Interviewer: Which surface of the target does the binder cover? The target is an actinomycete ClpX-type ZB domain-containing protein: MLNDDLLRLARQAAMNLAEAQERAEGARTEYHQAVRRLHLAGASLREIADALEISHQRVHQMVEEAGGTPGWKPRRTPPEPACSFCGVTHTEPGSLVAGPGVYICHACVAASTVAIADAKDQPQVATPLACSFCDRPATEAQHLATGPGVRICERCVGFCSEIVDLYLD

The starting design is an 85-residue minibinder: MRKLISEEIIEYNGKKYKLEIYQIPKDDGYYYYAVVKKENGEKLAKISAGFPTDSEEEIKKIKEWFLETAKENVKWYEEELKKKQ

Designer: The binder's fourth strand pairs with the target's strand around Ala98. Its sheet covers a target helix bearing Phe159, Ile163 and Tyr167, while its helix follows a proline-rich target loop from Trp72 to Pro81. All structures and binding outcomes here are predicted rather than measured.

Interviewer: What does the substitution K61F do?

Designer: By the model, this variant is far less likely to bind. Lys61, on the binder's helix, only grazes target Trp72. With phenylalanine there is no reliable placement of the binder, so contacts cannot explain the drop.

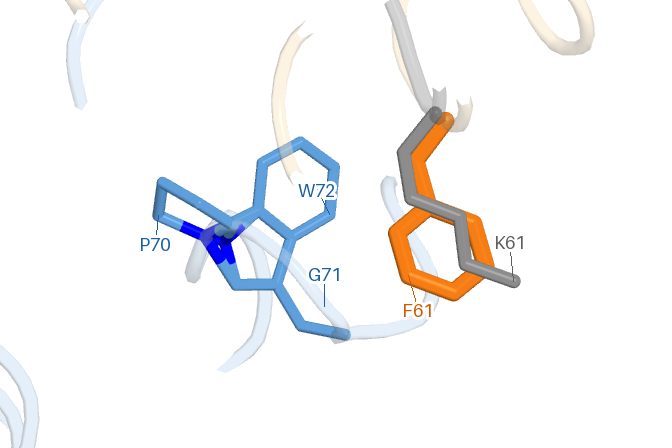
K61F, with the old side chain gray, the new one orange, and target Pro70, Gly71 and Trp72 blue. Each close-up shows one of several predicted models, with close polar atoms joined by dashes; some don't hold up in repeat predictions, and the text doesn't count them.

Interviewer: And F51K?

Designer: Predicted binding becomes more likely, making this the parent, the design that further substitutions build on. Either side chain in this binder loop touches target Trp72, but new hydrogen bonds link binder Ala49 and Glu58 to that tryptophan, and binder Trp65 to target Arg75. Lysine may let the neighboring loops settle together.

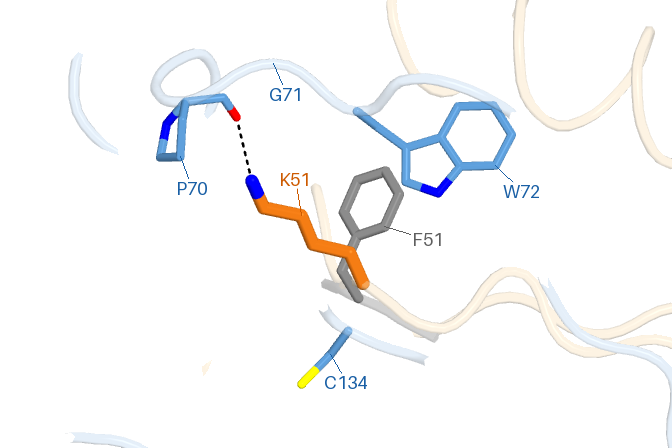
F51K near target Trp72 and Cys134, with the old binder overlaid on the new pose.

Interviewer: What about K43V+A45I+K61F?

Designer: It is far more likely to bind, by the model, and becomes the parent. On strand four, Ile45 reaches target Ala98 and Tyr103, nonpolar surface that alanine misses. Binder Val43 makes a backbone hydrogen bond to target Gly94, and Phe61 lies along target Gly71 through Lys73. K61F hurts alone in the starting design, so context may matter, and no single substitution can take the credit.

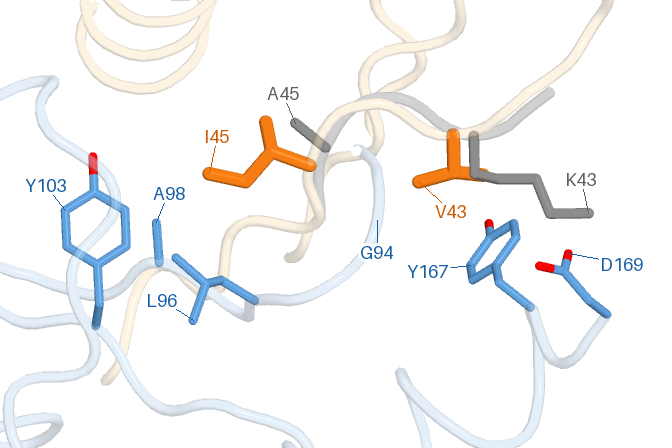
K43V+A45I beside target Gly94, Ala98, Tyr103 and Tyr167.

Interviewer: How does I24M+K46P+S48A fare?

Designer: The model rates it more likely to bind, and all three carry forward. On strand four, Pro46 gives up several of lysine's hydrogen bonds but keeps the one to target Ala98, and nestles against target Val97, Ile163 and Leu168. Binder Met24 and Ala48 still touch target Phe159. Together, less polar side chains plausibly suit this greasy patch.

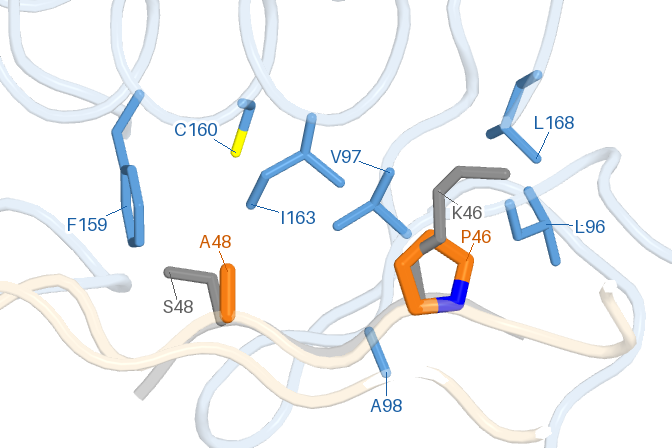
K46P+S48A among target Val97, Ala98, Phe159 and Ile163.

Interviewer: Y22E+F61W+N73Y?

Designer: Less likely to bind than the parent, the model says. Glu22 gains a hydrogen bond to target Tyr167, and Trp61 touches more of the target loop. However, binder helix position 73 trades its hydrogen bond with target Tyr103 for contact with Pro81, which may offset those gains.

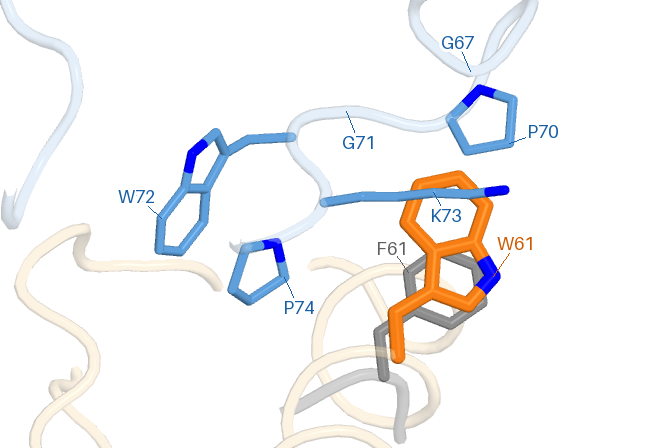
F61W beside target Pro70, Trp72 and Lys73.

Interviewer: What happens with E72A?

Designer: The computed chance of binding falls. Alanine on the binder's helix still touches target Pro79 but cannot form glutamate's salt bridge with target Arg76, suggesting that the charge pair is useful.

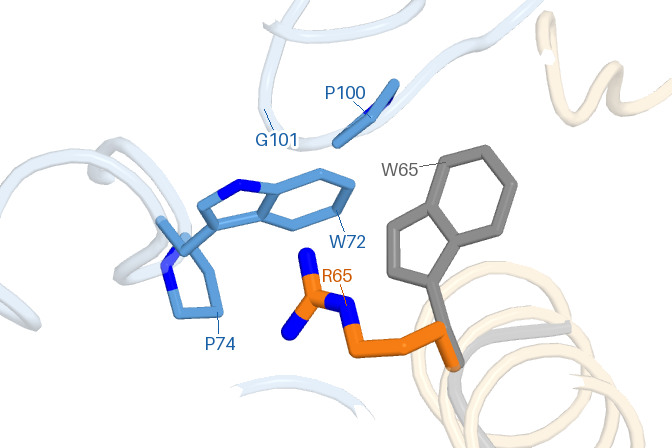
W65R near target Trp72, Pro74 and Pro100.

Interviewer: Y33F+K51F+W65R?

Designer: That variant, which comes before E72A and shares its parent, is much less likely to bind, by the model. Phe33 lacks the hydroxyl that bonds to target Tyr167, and Phe51 leaves target Trp72. Arg65 only skims the loop, where the binder's broad tryptophan ring rests against target Pro74, Gly99 and Pro100. Any of these losses could contribute. E72A, by comparison, is a single substitution with a smaller predicted cost.

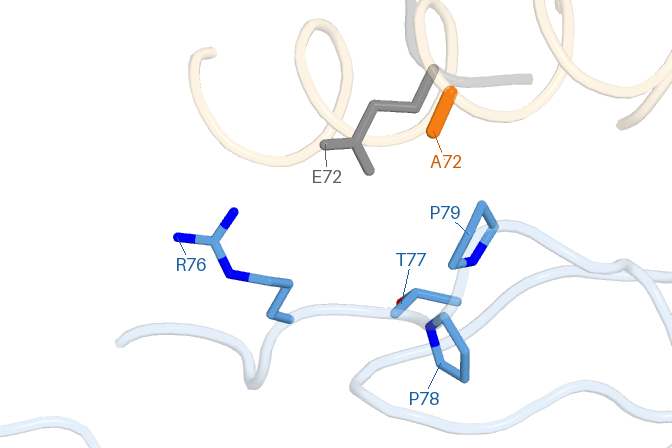
E72A beside target Arg76 and Pro79.

Interviewer: And D28N+K51M+E58Y?

Designer: Binding is predicted to be far less likely. Neutral Asn28 loses a binder loop's salt bridge to target Arg155, Met51 makes only glancing contacts, and Tyr58 drops glutamate's hydrogen bond to the backbone of target Trp72. The charged originals seem better suited.

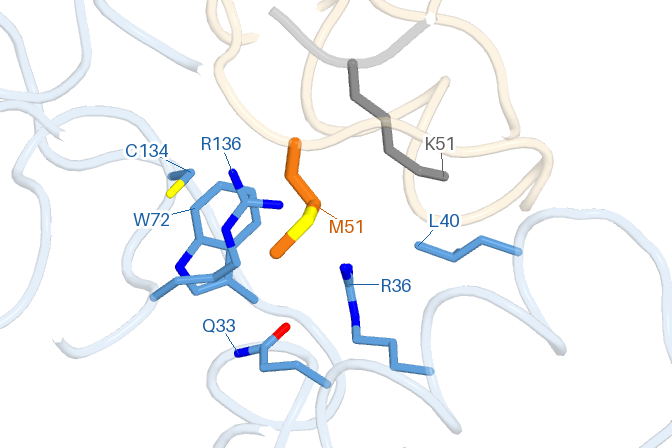
K51M near target Leu40, Trp72, Cys134 and Arg136.

Interviewer: What of D27P+Y33N+A48S?

Designer: The model finds it much less likely to bind. Tyr33, on the binder's third strand, spans target Phe159, Ile163 and Tyr167, a surface that small, polar asparagine hardly reaches. Ser48 keeps its strand pairing but loses target Phe159. Binder position 27 has little contact either way.

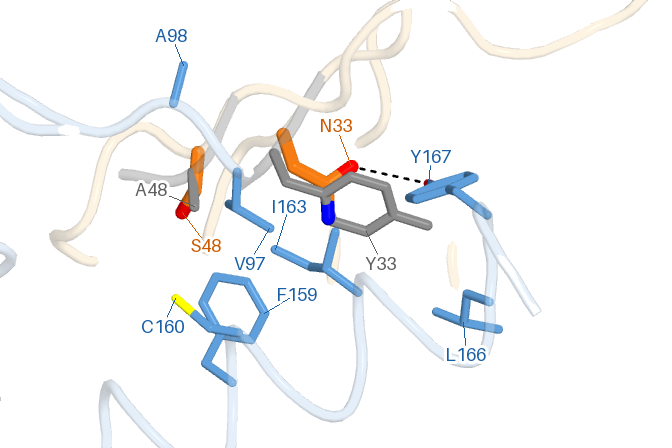
A48S+Y33N facing target Ala98, Phe159, Ile163 and Tyr167.

Interviewer: Y33F+P46L+K51F?

Designer: This variant is far less likely to bind, by the model. Leu46 restores a backbone hydrogen bond to target Leu96, which proline cannot donate, but loses target Leu168. Phe33 again forfeits the bond to target Tyr167, and beside Phe51, binder Gly50 loses its bond to target Phe133.

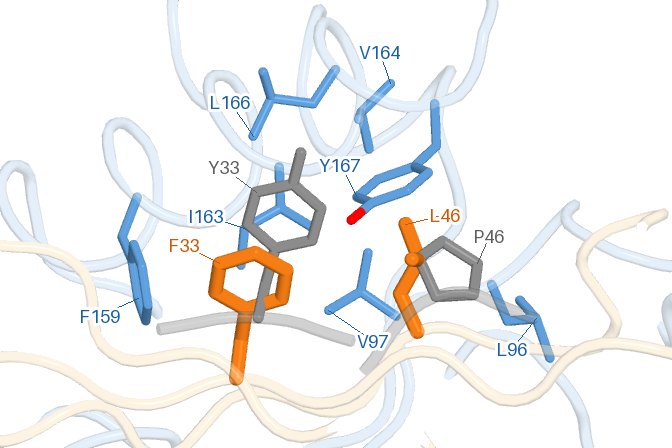
P46L+Y33F among target Leu96, Val97, Ile163 and Tyr167.

Interviewer: How about K38R+I45Y+E57T?

Designer: The modelled likelihood of binding drops sharply. Tyr45 touches target Pro81 and Leu96 but leaves Ala98 and Tyr103, perhaps being too long for isoleucine's niche. On the binder's helix, Thr57 loses target Pro70, while loop residue Arg38 finds no lasting partner.

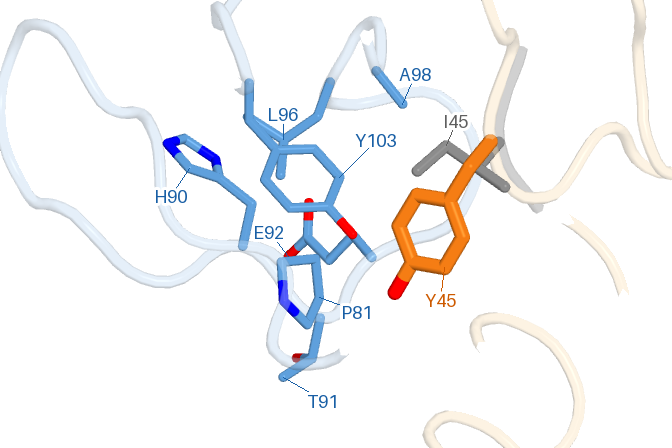
I45Y near target Pro81, Leu96, Ala98 and Tyr103.

Interviewer: And W65S?

Designer: That alone makes predicted binding far less likely. Serine keeps neither tryptophan's contacts with target Pro74, Gly99 and Pro100 nor its hydrogen bond to the Arg75 backbone. The large ring apparently anchors the binder's helix across two target segments.

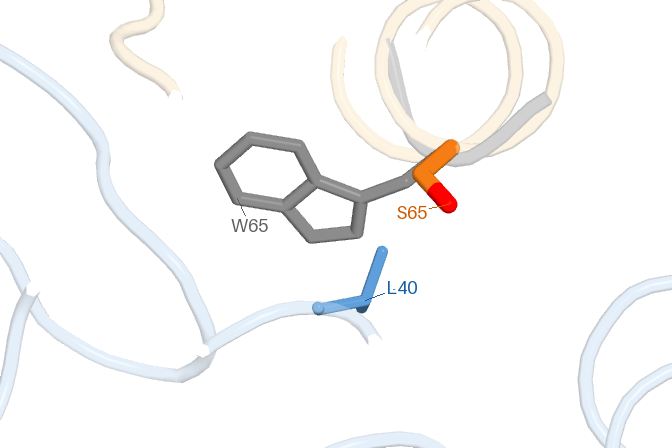
W65S with target Leu40, the old binder overlaid on the new pose.

Interviewer: What does P46F do?

Designer: It leaves the design less likely to bind, by the model. Phe46 adds contact with target Val164 and Tyr167 and a backbone bond to Leu96, but loses Leu168, while binder Ile45 slips off target Ala98. Extra bulk may disturb the neighboring fit.

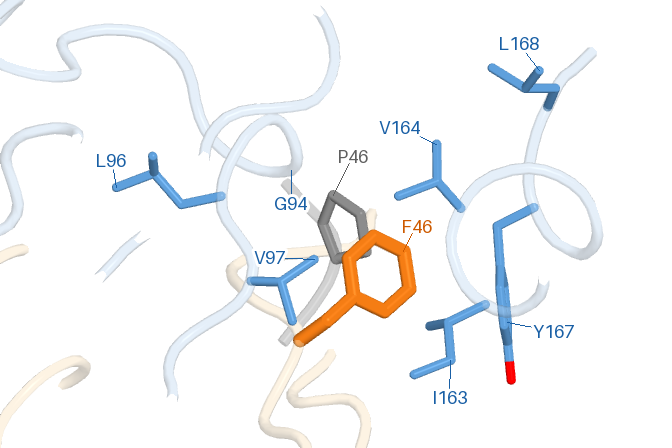
P46F among target Val97, Ile163, Val164 and Leu168.

Interviewer: R2V+K51Y+E58F?

Designer: Far less likely to bind, according to the model. In the parent, these binder positions engage target Tyr167, Cys134 and Trp72, among others. The variant has no dependable docked structure, so the cause stays unresolved.

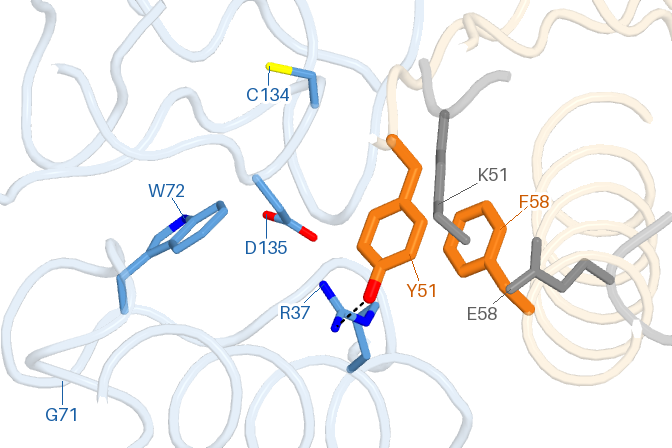
K51Y+E58F near target Gly71, Trp72 and Cys134.

Interviewer: What comes of D27M+L44P+E58D?

Designer: Predicted binding is much less likely, and the binder shifts. Pro44 keeps leucine's contacts and Met27 has no stable partner, but Asp58, one carbon shorter than glutamate, loses target Gly71 and Trp72. Binder Arg2 and Tyr33 also lose their hydrogen bonds to target Tyr167.

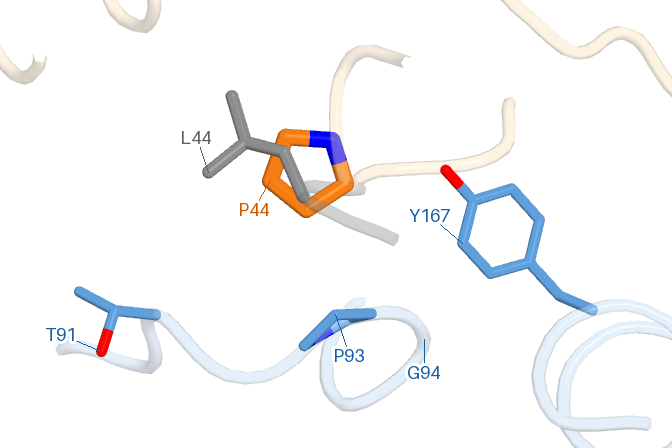
L44P beside target Pro93 and Gly94.

Interviewer: And Y33T+E57A+E72L?

Designer: The model judges it far less likely to bind. Thr33 no longer reaches target Tyr167, Ala57 leaves target Pro70, and Leu72 touches target Thr77 instead of pairing with Arg76. Both sheet and helix lose contacts, so the cost may be shared.

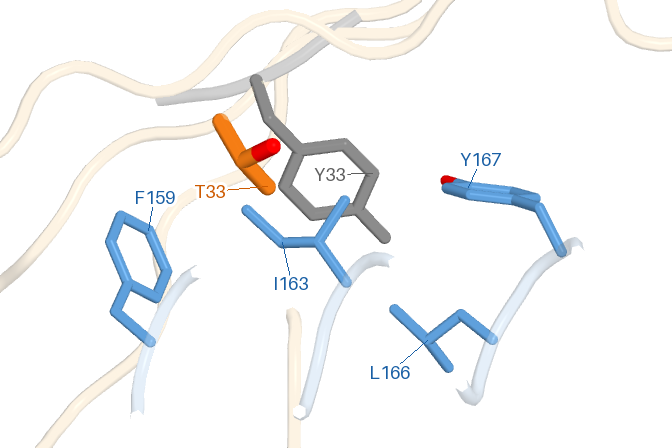
Y33T facing target Phe159, Ile163 and Tyr167.

Interviewer: A48Y+G50D+N73H?

Designer: Its computed chance of binding is far lower. Tyr48 touches more target residues, yet binder Tyr33 loses target Phe159, possibly through crowding. Asp50 lacks glycine's backbone bond to target Phe133, and His73 lacks asparagine's bond to target Tyr103.

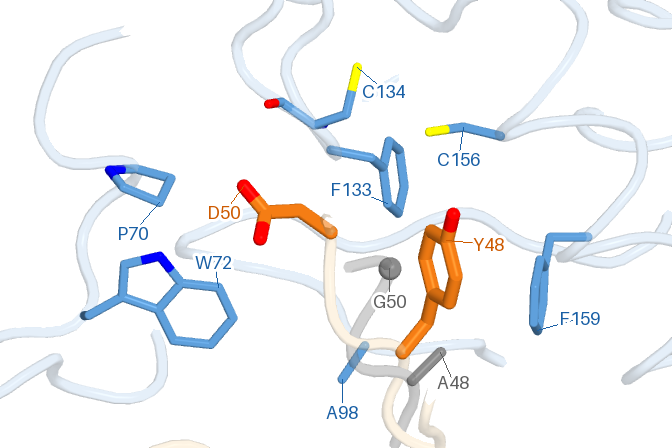
A48Y+G50D near target Phe133, Cys134, Cys156 and Phe159.

Interviewer: What about P52M+I62W+W65N?

Designer: By the model, binding is much less likely. Binder Pro52 is peripheral, whereas Ile62 and Trp65 both meet the target loop at Pro74. No trustworthy pose emerges to explain the result, though it is consistent with the other replacements of Trp65.

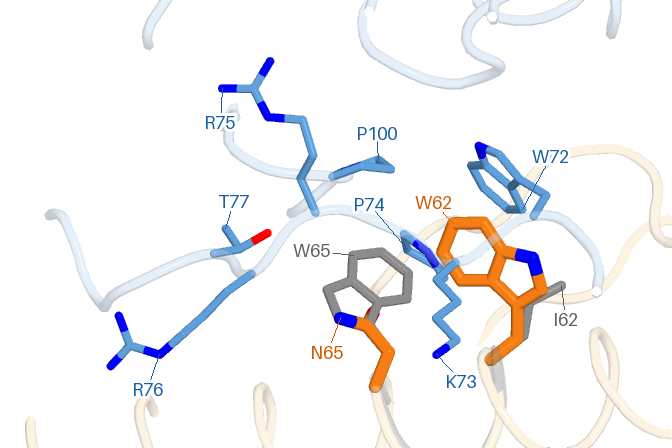
W65N+I62W near target Trp72, Pro74 and Pro100, with the variant overlaid on the parent's pose.

Interviewer: Which design comes out best overall?

Designer: The one carrying I24M+K43V+A45I+K46P+S48A+F51K+K61F. Its predicted interface is confident, and by the model it is far more likely to bind than the start. Its sequence is: MRKLISEEIIEYNGKKYKLEIYQMPKDDGYYYYAVVKKENGEVLIPIAAGKPTDSEEEIKFIKEWFLETAKENVKWYEEELKKKQ

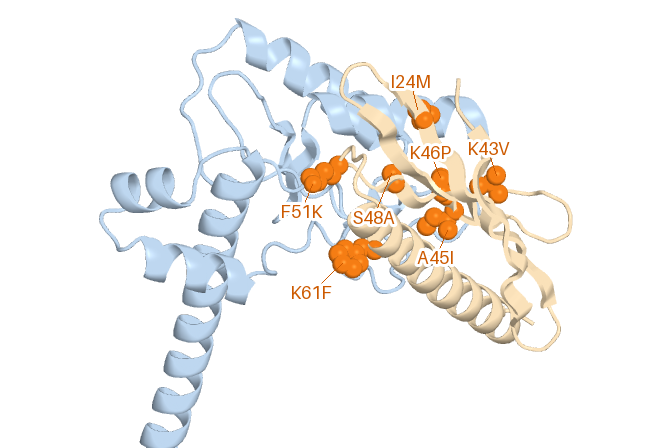
The final complex, with the target pale blue, the binder pale orange, and side chains that differ from the start as orange spheres.

Interviewer: So what does this target want from a binder?

Designer: The predictions favor a strand paired with target Ala98, carrying nonpolar side chains of modest size: Ile45, Pro46 and Ala48. Beside it, binder Tyr33 supplies a ring to cover the target helix and a hydroxyl for target Tyr167. Along the target loop, they favor a large aromatic anchor in binder Trp65, lysine at 51, and glutamates at 58 and 72 to reach the backbone of target Trp72 and the charge of Arg76.

They disfavor aromatic bulk at binder positions 45, 46 and 48, shrinking Trp65, and removing those polar partners. Single substitutions support the choices at 46, 51, 65 and 72, while the others rest on combined changes and are less certain.